Target, an HTH tetR-type domain-containing protein from Vibrio (possibly one domain of it): MARISAVEKERKKRIYDAVIFNIFINEGWEYITYERLSTELDVRKSTLQGYYPTRAHFSTALQDKVLPLMIEKLNFANKDAFIDSWQQALMEKRFLMVIRMFIGSALSPETSNGTRQSLNHLQREMQRTMSQEEADSAIRAVMGDSMVFIINQ
Starting design, an antibody Fv with a heavy chain (HC) and a light chain (LC): VH: QVQLQESGPGLVKPSQTLSLSCTVSGGSITSGGDPWSWIRQYPGKGLEWIGYILVGGVTEYNPSLKSRITISQHTSENQFSLKLNSVTVADTAVYYCARSVGRPRGRGGLDIWGQGTMVTVSS VL: QSVLTQPPSASGSPGQSVTISCTGTSSDVRRINRISWYQHHPGKAPKLIISEVSKRPSGVPDRFSGSKSGNTASLTVSGLQAEDEAEYYCSSRLKFATYVFGGGTKLTVL

This is the structural model for those sequences.
């Protein structure tokens, strides 16, 4: 096969990323597989592995699209408001799907840069209205809340 | 609940650019990750898929029309648009906007359509 | 280019069954598994009535059914009613959100 241009390769990656996002937001993280994408996009799994070497790399398709949607559900006025808004947001299917993906990435032996960058971005938004200590404490609380909520599903 | 409405001129002269808009109500063009499409129907003939746009402005076009098409999104107005350059009488058609919604086991078809807008190309 | 061939017309009397065929060129047999059917009354929006060969969206009457055999998909309209008089299009999904349509079949209810 003839070598594709860097521009065309980037265009294809943008399409693949958008399809991954579409599957994620409508069905969830567990439905994003090489087999599913191969079928949806009519491309070989080996081609997809050239863009996403491992399943964990699929999360890079989501980081810029998902975090802004989550942030709009959260109240950053203070620590208590943040925790309360997070607890309320867990009852929304889309928010819960993102939290499951975030936790799943954190449990992977190779935590992605996207997951780390998303956490850093969240911390920066929180520290606009609360101290670093308050933000750290709130994050621990909502991660605990999230795990308990997920277990009780 | 989600509704689509096409708008644009009904008459366009040959060699000009056809411009259409699709307004989405009851939903957001970006938050669901759905593809938003343009389709046309020739007088007395079948339907032709023109192209789609996805979140982030990613597009895919029918290869037969690709050199003349631009599809754009206008997120502040919750709209997406079609421009078709250098029209001829052969571009006379009813133009539809539509959405495809994903399902757990694959894609459904085009599940929500606008009412269509007739565009006539004549001198 | 992929071609989906439909008969240009079909007819039946009220209460009868009519079957409309959609035959693809055989370059990619997976495309028959991705056939959808649309009902189109003039002046109205097309309506998706069958997806993935045989799946009926919510709200579509069960007298509409789809099947396939070889490289041909079929739409069957049973218990024919006057309101079923419309144009029917098959469509194949080539890849993500990319479609080709058949030429359409005008169904007349006698």
């Amino acid at each position: 096969m003839a070598r594709i241009s860097a521009v065309e390769k980037e265009r294809k990656k943008r399409i693949y990323d958008a399809v991954i996002f579409n599957i994620f937001i409508n069905e969830g993280w567990e439905y994003i597989t090489y087999e599913r994408l191969s079928t949806e996009l009519d491309v070989r799994k080996s081609t997809l592995q050239g863009y996403y070497p491992t399943r964990a790399h699929f999360s890079t398709a989501l980081q810029d699209k998902v975090l802004p949607l989550m942030i709009e559900k959260l109240n950053f006025a203070n620590k208590d408001a943040f925790i309360d808004s997070w607890q309320q947001a867990l009852m929304e299917k889309r928010f819960l799907m993102v939290i499951r993906m975030f936790i799943g990435s954190a449990l992977s032996p190779e935590t992605s840069n996207g997951t780390r960058q998303s956490l850093n971005h969240l911390q920066r938004e929180m520290q606009r209205t609360m101290s670093q200590e308050e933000a750290d404490s709130a994050i621990r609380a909502v991660m605990g809340d999230s795990m308990v909520f997920i277990i009780n599903q | 609940q989600v509704q689509l409405q096409e708008s644009g001129p009904g008459l366009v002269k040959p060699s000009q650019t056809l411009s259409l808009s699709c307004t989405v109500s009851g939903g957001s063009i970006t938050s669901g990750g759905d593809p938003w499409s343009w389709i046309r129907q020739y007088p007395g003939k079948g339907l032709e898929w023109i192209g789609y746009i996805l979140v982030g402005g990613v597009t895919e076009y029918n290869p037969s029309l690709k050199s003349r098409i631009t599809i754009s999104q206008h997120t502040s107005e919750n709209q997406f648009s079609l421009k078709l350059n250098s029209v001829t009488v052969a571009d006379t058609a009813v133009y539809y906007c539509a959405r495809s919604v994903g399902r757990p086991r694959g894609r459904g078809g085009l599940d929500i359509w606008g009412q269509g807008t007739m565009v006539t190309v004549s001198s | 280019q992929s071609v989906l061939t439909q008969p240009p017309s079909a007819s039946g009397s009220p209460g009868q069954s009519v079957t409309i065929s959609c035959t693809g060129t055989s370059s990619d047999v997976r495309r028959i598994n991705r056939i959808s059917w649309y009902q189109h009354h003039p002046g109205k929006a097309p309506k998706l009535i069958i997806s993935e060969v045989s799946k009926r969206p919510s709200g579509v009457p069960d007298r509409f059914s789809g099947s396939k055999s070889g490289n041909t998909a079929s739409l069957t309209v049973s218990g024919l009613q006057a309101e079923d008089e419309a144009e029917y299009y098959c469509s194949s999904r080539l890849k993500f959100a990319t479609y080709v349509f058949g030429g359409g079949t005008k169904l007349t209810v006698l």

Residues are numbered sequentially along each chain. The site is mostly helical and mixed in character. Target Ile15, Ala18, Val19 and Phe21 offer greasy surface, and Asn22 and Asn26 offer polar groups. Arg11, Arg14, Arg36 and Arg94 bring positive charge, while Glu40 and, in a loop, Asp42 bring negative charge. The starting HC covers most of this; the LC sits mainly over Val19, Glu40 and Asp42.

No laboratory affinity stands behind any outcome here: structures and binding verdicts alike are computed. Each step changes the working design, which is replaced only when predicted binding improves.

**Step 1: HC 32 and LC 95**

Up, down, or flat: predicted binding after asparagine in place of HC Gly32 and asparagine in place of LC Lys95?

Up, so both substitutions enter the working design. HC Gly32, in CDR-H1, makes a backbone hydrogen bond to target Asn26. Asn32 keeps it, adds a backbone bond to target Asn22, and reaches target Arg94 with its side chain. LC 95, in CDR-L3, only grazes target Glu40, Leu41 and Asp42 before and after. The gain plausibly comes from the polar side chain that glycine lacks, though the pair is tested together.

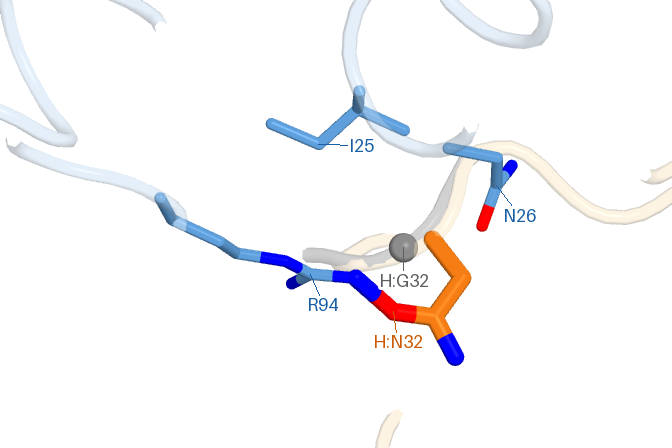
Asparagine (orange) in place of HC Gly32 (gray), with target Ile25, Asn26 and Arg94 in blue. The close-ups each come from a single predicted structure, whose polar contacts are dashed; some don't hold up in repeat predictions, and the text doesn't count them.

**Step 2: HC 32 and HC 104**

Does predicted binding rise after glycine in place of HC Asn32 and lysine in place of HC Pro104?

No, it falls, and the working design stays. Gly32 keeps its backbone bond to target Asn22 but loses the links to Asn26 and Arg94. Nearby, HC Ser31 loses its backbone bond to Arg94, and HC Val55 its contact with Phe21. In CDR-H3, Lys104 still rests against target Glu27, as Pro104 does. The lost polar contacts probably matter, but the lysine cannot be cleared.

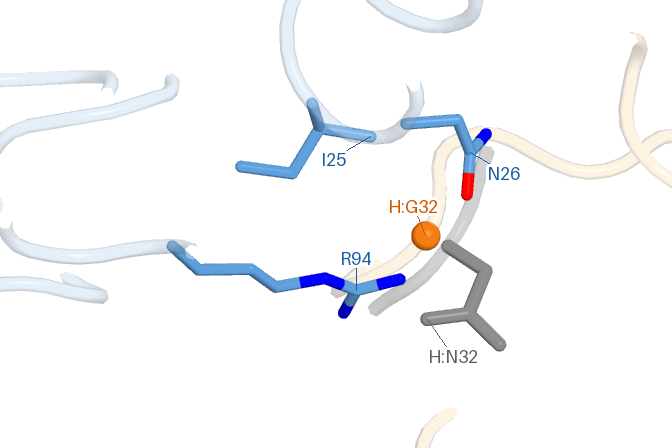
Glycine in place of HC Asn32, near target Ile25, Asn26 and Arg94.

**Step 3: HC 34 and LC 95**

For predicted binding to the target, is the variant with proline in place of HC Asp34 and lysine in place of LC Asn95 an upgrade or a downgrade?

A large downgrade; the working design stays. The model gives no trustworthy placement for the variant, so its contacts can't be read. Before the change, HC Asp34 in CDR-H1 lightly touches target Asn22 and Asn26. The starting design carries Lys95 and still has a modelled interface, so suspicion leans toward losing the acidic, polar Asp34, without proof.

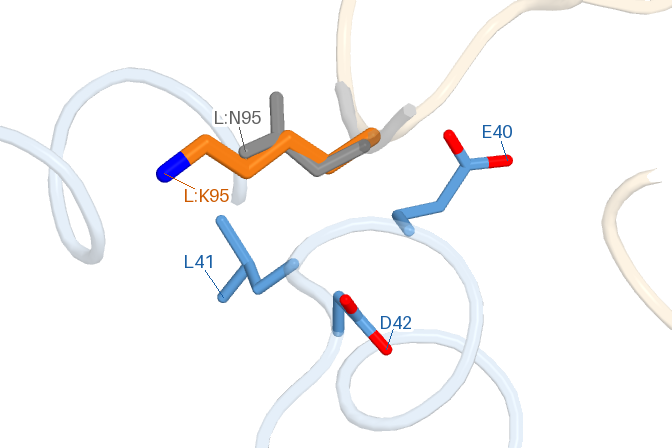
Lysine in place of LC Asn95, near target Glu40, Leu41 and Asp42.

**Step 4: HC 33, 54, 103 and 104**

Up, down, or flat: predicted binding after glutamate in place of HC Gly33, isoleucine in place of HC Leu54, asparagine in place of HC Arg103 and alanine in place of HC Pro104?

Down, so none is kept. Glu33 gains a salt bridge with target Lys65 and contact with Phe21, but gives up Gly33's backbone bond to Asn22. Ile54 loses Leu54's firm contact with Ala18. Asn103 loses Arg103's hydrogen bond and packing at Asn26. Ala104 trades Glu27 for Asn26 and a backbone bond to Arg36. The new charge pair apparently doesn't repay the losses; which substitution costs most is unknown.

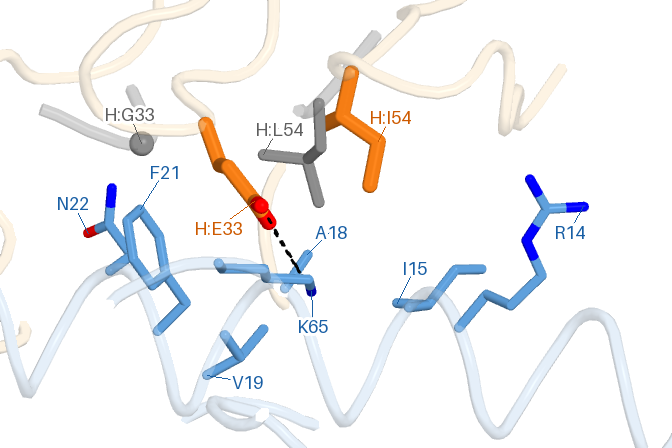
Glutamate in place of HC Gly33 and isoleucine in place of HC Leu54, with target Arg14, Ala18, Phe21, Asn22 and Lys65 among the residues drawn.

**Step 5: HC 30, 34, 58 and 104**

Does predicted binding rise after aspartate in place of HC Thr30, glycine in place of HC Asp34, glycine in place of HC Val58 and alanine in place of HC Pro104?

No, it falls steeply, and the working design stays. Again no reliable placement emerges. In the working design, HC Val58 in CDR-H2 lies against target Arg14 and Ile15, Pro104 covers Glu27, and Thr30 and Asp34 make only light contact. Glycine has no side chain to replace valine's greasy surface, a likely cost, but four changes at once hide the main cause.

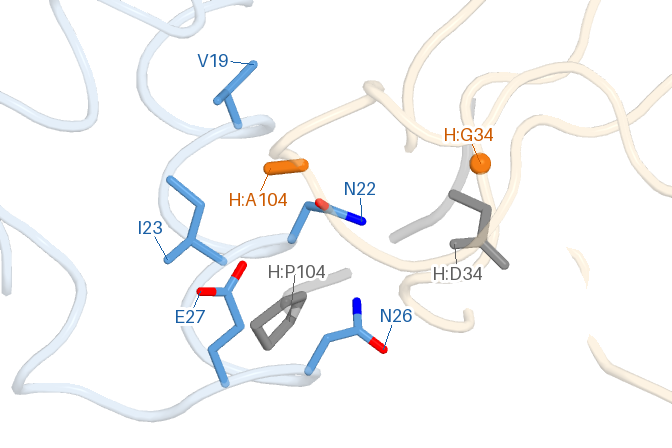
Alanine in place of HC Pro104 and glycine in place of HC Asp34, laid onto the earlier design's pose, near target Asn22, Asn26 and Glu27.

**Step 6: HC 31 and HC 60**

For predicted binding, is the variant with glutamate in place of HC Ser31 and tryptophan in place of HC Glu60 an upgrade or a downgrade?

A large downgrade, not carried forward. The variant has no dependable modelled pose. Before it, HC Ser31 makes a backbone bond to target Arg94, and HC Glu60 in CDR-H2 forms a salt bridge with Arg11 while touching Ile15. Tryptophan carries no charge to pair with Arg11, which may be the problem, although Glu31 arrives alongside it.

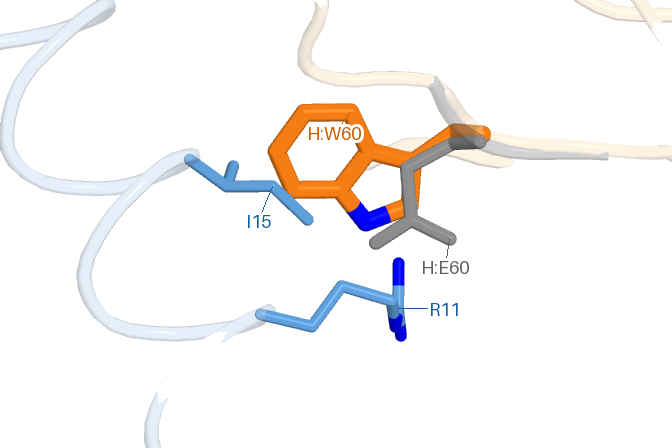
Tryptophan in place of HC Glu60, laid onto the earlier design's pose, near target Arg11 and Ile15.

**Step 7: HC 102 and LC 95**

Up, down, or flat: predicted binding after asparagine in place of HC Gly102 and glutamine in place of LC Asn95?

Flat, so the working design stays. HC Gly102, in CDR-H3, merely brushes target Asn22; Asn102 gains a hydrogen bond to Glu40. Gln95 grazes the same three target residues as Asn95. The contacts don't show why the added bond brings no predicted gain.

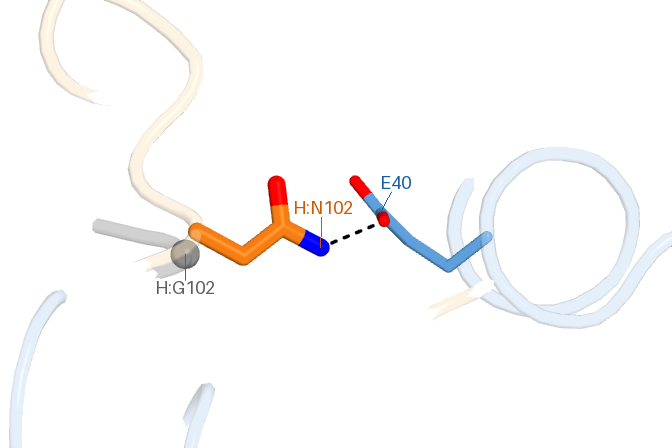
Asparagine in place of HC Gly102, facing target Glu40.

**Step 8: HC 31 and LC 95**

Does predicted binding rise after proline in place of HC Ser31 and phenylalanine in place of LC Asn95?

No, it drops sharply; neither substitution is kept. The computed pose is too uncertain to read. The substitutions replace a residue whose backbone bonds to target Arg94 and one that skims Glu40, Leu41 and Asp42. A large greasy ring suits that partly acidic surface poorly, a possible reason, but proline may be equally to blame.

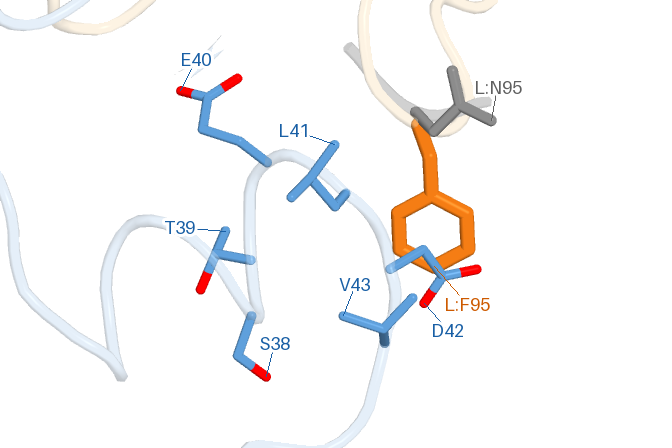
Phenylalanine in place of LC Asn95, laid onto the earlier design's pose, near target Glu40, Leu41 and Asp42.

**Step 9: LC 31 and LC 95**

For predicted binding, is the variant with asparagine in place of LC Arg31 and glycine in place of LC Asn95 an upgrade or a downgrade?

Neither; it is a sideways move, and the working design stays. LC Arg31, in CDR-L1, forms a salt bridge with target Asp42, and Asn31 has no steady contact. Gly95 still grazes its old neighbors. HC Arg105 now leans on target Tyr31, which may offset the lost charge pair.

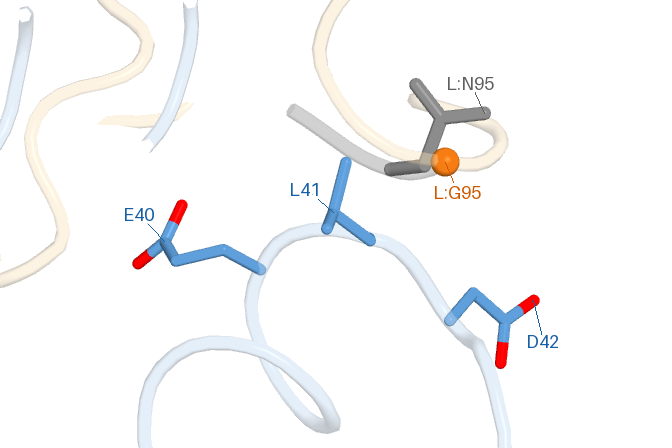
Glycine in place of LC Asn95, near target Glu40, Leu41 and Asp42.

**Step 10: HC 34 and LC 95**

Up, down, or flat: predicted binding after valine in place of HC Asp34 and lysine in place of LC Asn95?

Down, by a wide margin, so the working design stays. No pose can be trusted here either. Valine removes the charge and polarity of Asp34, which sits beside target Asn22 and Asn26. That is a plausible cause, though Lys95 again comes with it.

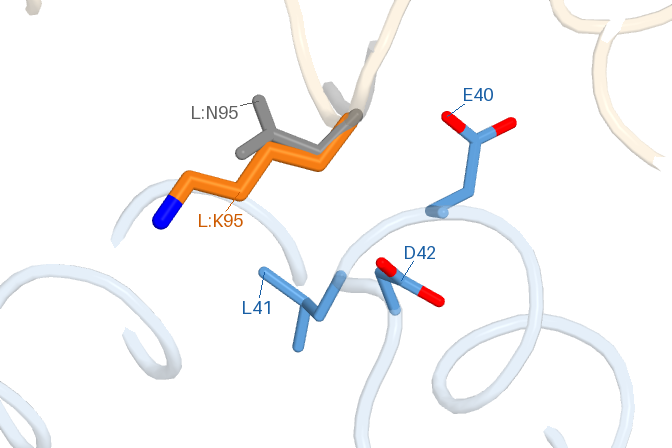
Lysine in place of LC Asn95, beside target Glu40, Leu41 and Asp42.

**Step 11: HC 102 and LC 96**

Does predicted binding rise after asparagine in place of HC Gly102 and tyrosine in place of LC Phe96?

Yes, it rises, and both substitutions are carried forward. Asn102 again hydrogen-bonds target Glu40. Tyr96, in CDR-L3, keeps Phe96's contact with Val19 and its backbone pairing with Glu40, while its other packing moves from Asn22 to Leu41. HC Asp34 gains a hydrogen bond to Asn22, and LC Arg34 loses one to the backbone of Thr39. Tyrosine probably helps by staying aromatic while adding a polar group, but the pair shares the credit.

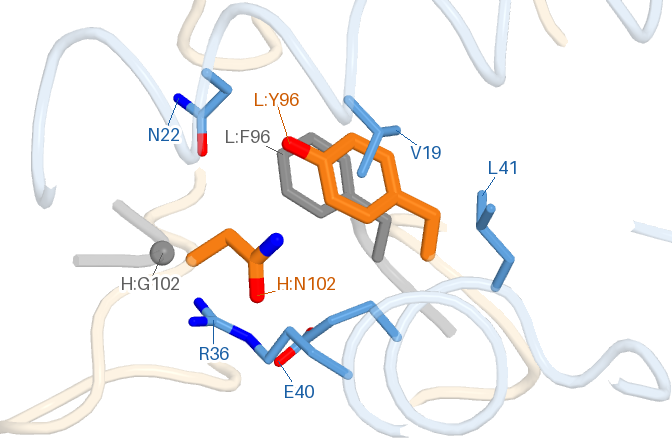
Tyrosine in place of LC Phe96 and asparagine in place of HC Gly102, with target Val19, Asn22, Glu40 and Leu41 among the residues drawn.

**Step 12: HC 29, 31 and 33, and LC 94**

For predicted binding, is the variant with leucine in place of HC Ile29, glutamate in place of HC Ser31, alanine in place of HC Gly33 and histidine in place of LC Leu94 an upgrade or a downgrade?

An upgrade, and all four enter the working design. Ala33 keeps glycine's backbone bond to target Asn22 and adds packing on Phe21 and Asn22. Glu31 keeps the backbone bond to Arg94. Position 29 has no steady contact, and LC 94 only skims Asp42. LC Arg34 regains its bond to the Thr39 backbone, LC Asn95 gains a backbone bond to Asp42, and HC Val55 loses Ala18. Alanine's small greasy side chain is a likely contributor, not a proven one.

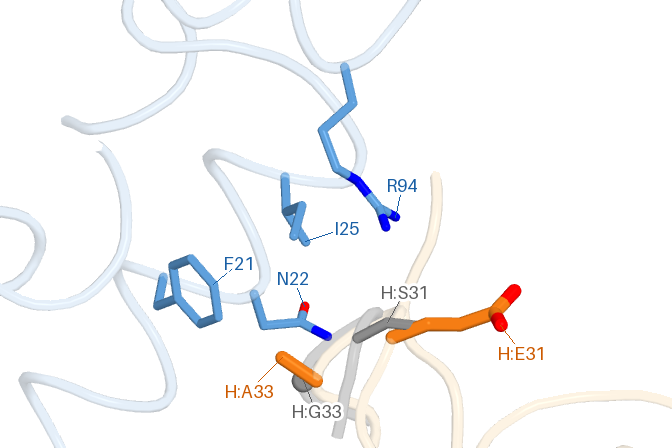
Alanine in place of HC Gly33 and glutamate in place of HC Ser31, near target Phe21, Asn22 and Arg94.

**Step 13: HC 52 and LC 93**

Up, down, or flat: predicted binding after glycine in place of HC Tyr52 and asparagine in place of LC Arg93?

Down, so the working design stays. LC Arg93 holds target Glu40 in a salt bridge; uncharged Asn93 makes no steady contact, a probable cost. Gly52 also loses Tyr52's light touch on Ile15. HC Arg107 gains a salt bridge with Glu27, but HC Asp34 loses its bond to Asn22 and HC Pro104 its contact with Glu27.

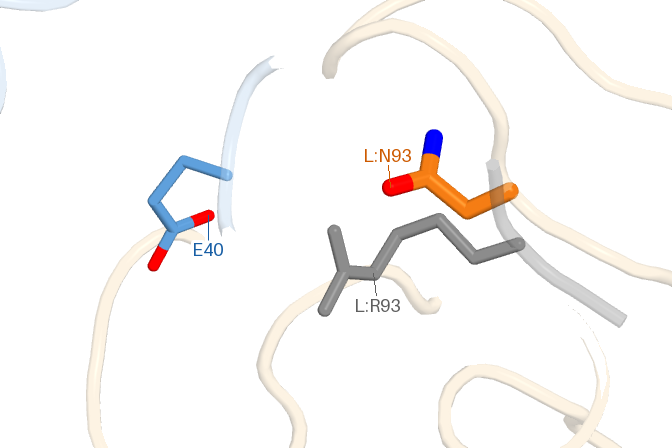
Asparagine in place of LC Arg93, facing target Glu40.

**Step 14: HC 103 and LC 96**

Does predicted binding rise after lysine in place of HC Arg103 and valine in place of LC Tyr96?

No, it falls a long way, and the working design stays. Lys103 loses Arg103's hydrogen bond and packing at target Asn26 and only grazes Glu27. Val96 still touches Val19 but loses the bond to Asn22 and the backbone pairing with Glu40. New salt bridges, HC Glu31 to Arg94 and HC Arg107 to Glu40, don't rescue the prediction. Valine lacks tyrosine's ring and polar group, a likely part of the loss.

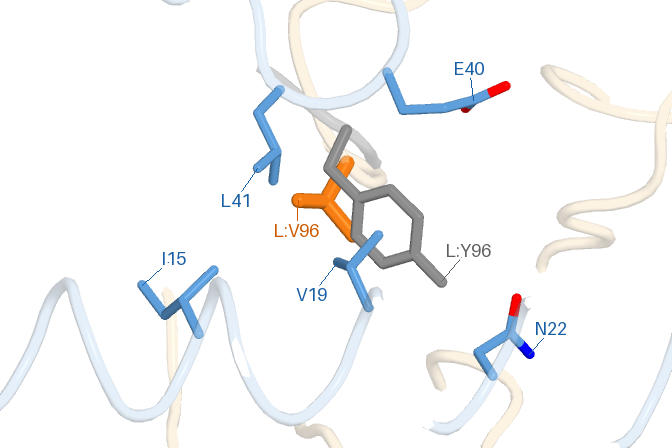
Valine in place of LC Tyr96, with target Val19, Asn22, Glu40 and Leu41 among the residues drawn.

**What this target wants from a binder**

The best design overall is the one from step 12, predicted to bind far better than the start: VH: QVQLQESGPGLVKPSQTLSLSCTVSGGSLTENADPWSWIRQYPGKGLEWIGYILVGGVTEYNPSLKSRITISQHTSENQFSLKLNSVTVADTAVYYCARSVNRPRGRGGLDIWGQGTMVTVSS VL: QSVLTQPPSASGSPGQSVTISCTGTSSDVRRINRISWYQHHPGKAPKLIISEVSKRPSGVPDRFSGSKSGNTASLTVSGLQAEDEAEYYCSSRHNYATYVFGGGTKLTVL

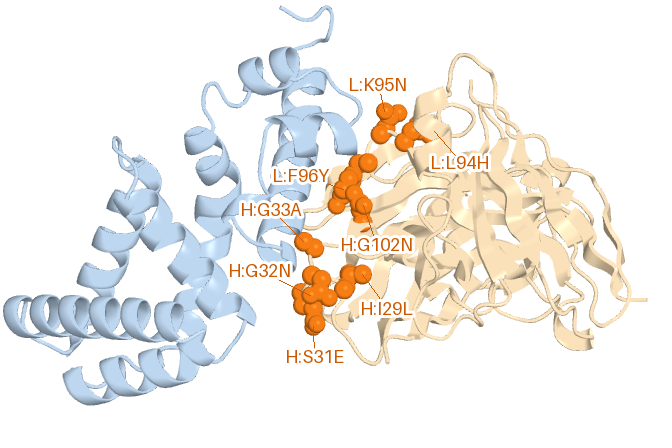
The whole final complex, target pale blue and binder pale orange, with side chains that differ from the start shown as orange spheres.

The predictions favor a CDR-H1 that is polar and compact. Asparagine at HC 32 reaches target Asn22, Asn26 and Arg94. Aspartate at HC 34 looks worth keeping, since proline, glycine and valine there all appear in steep losses, though always with other changes. HC 33 seems to want something small, such as alanine. HC 31 accepts glutamate in the best design, while proline appears there only in a failure.

In CDR-H2, greasy side chains at HC 54, 55 and 58 suit target Ile15, Ala18, Phe21 and the flank of Arg14, and an acid at HC 60 pairs with Arg11. In CDR-H3, arginine at HC 103 serves Asn26 and proline at HC 104 covers Glu27; every replacement tried at either falls in a losing combination. Asparagine at HC 102 bonds to Glu40, but its own benefit is unsettled.

On the light chain, arginine at LC 93 answers Glu40, and tyrosine at LC 96 combines an aromatic ring with a polar group. LC 95 tolerates asparagine, glutamine or glycine; phenylalanine appears there only in a failure, and lysine's role is unclear. The predictions advise against trading away matched charges at HC 60 or LC 93, and against assuming that a new salt bridge will pay for lost contacts elsewhere.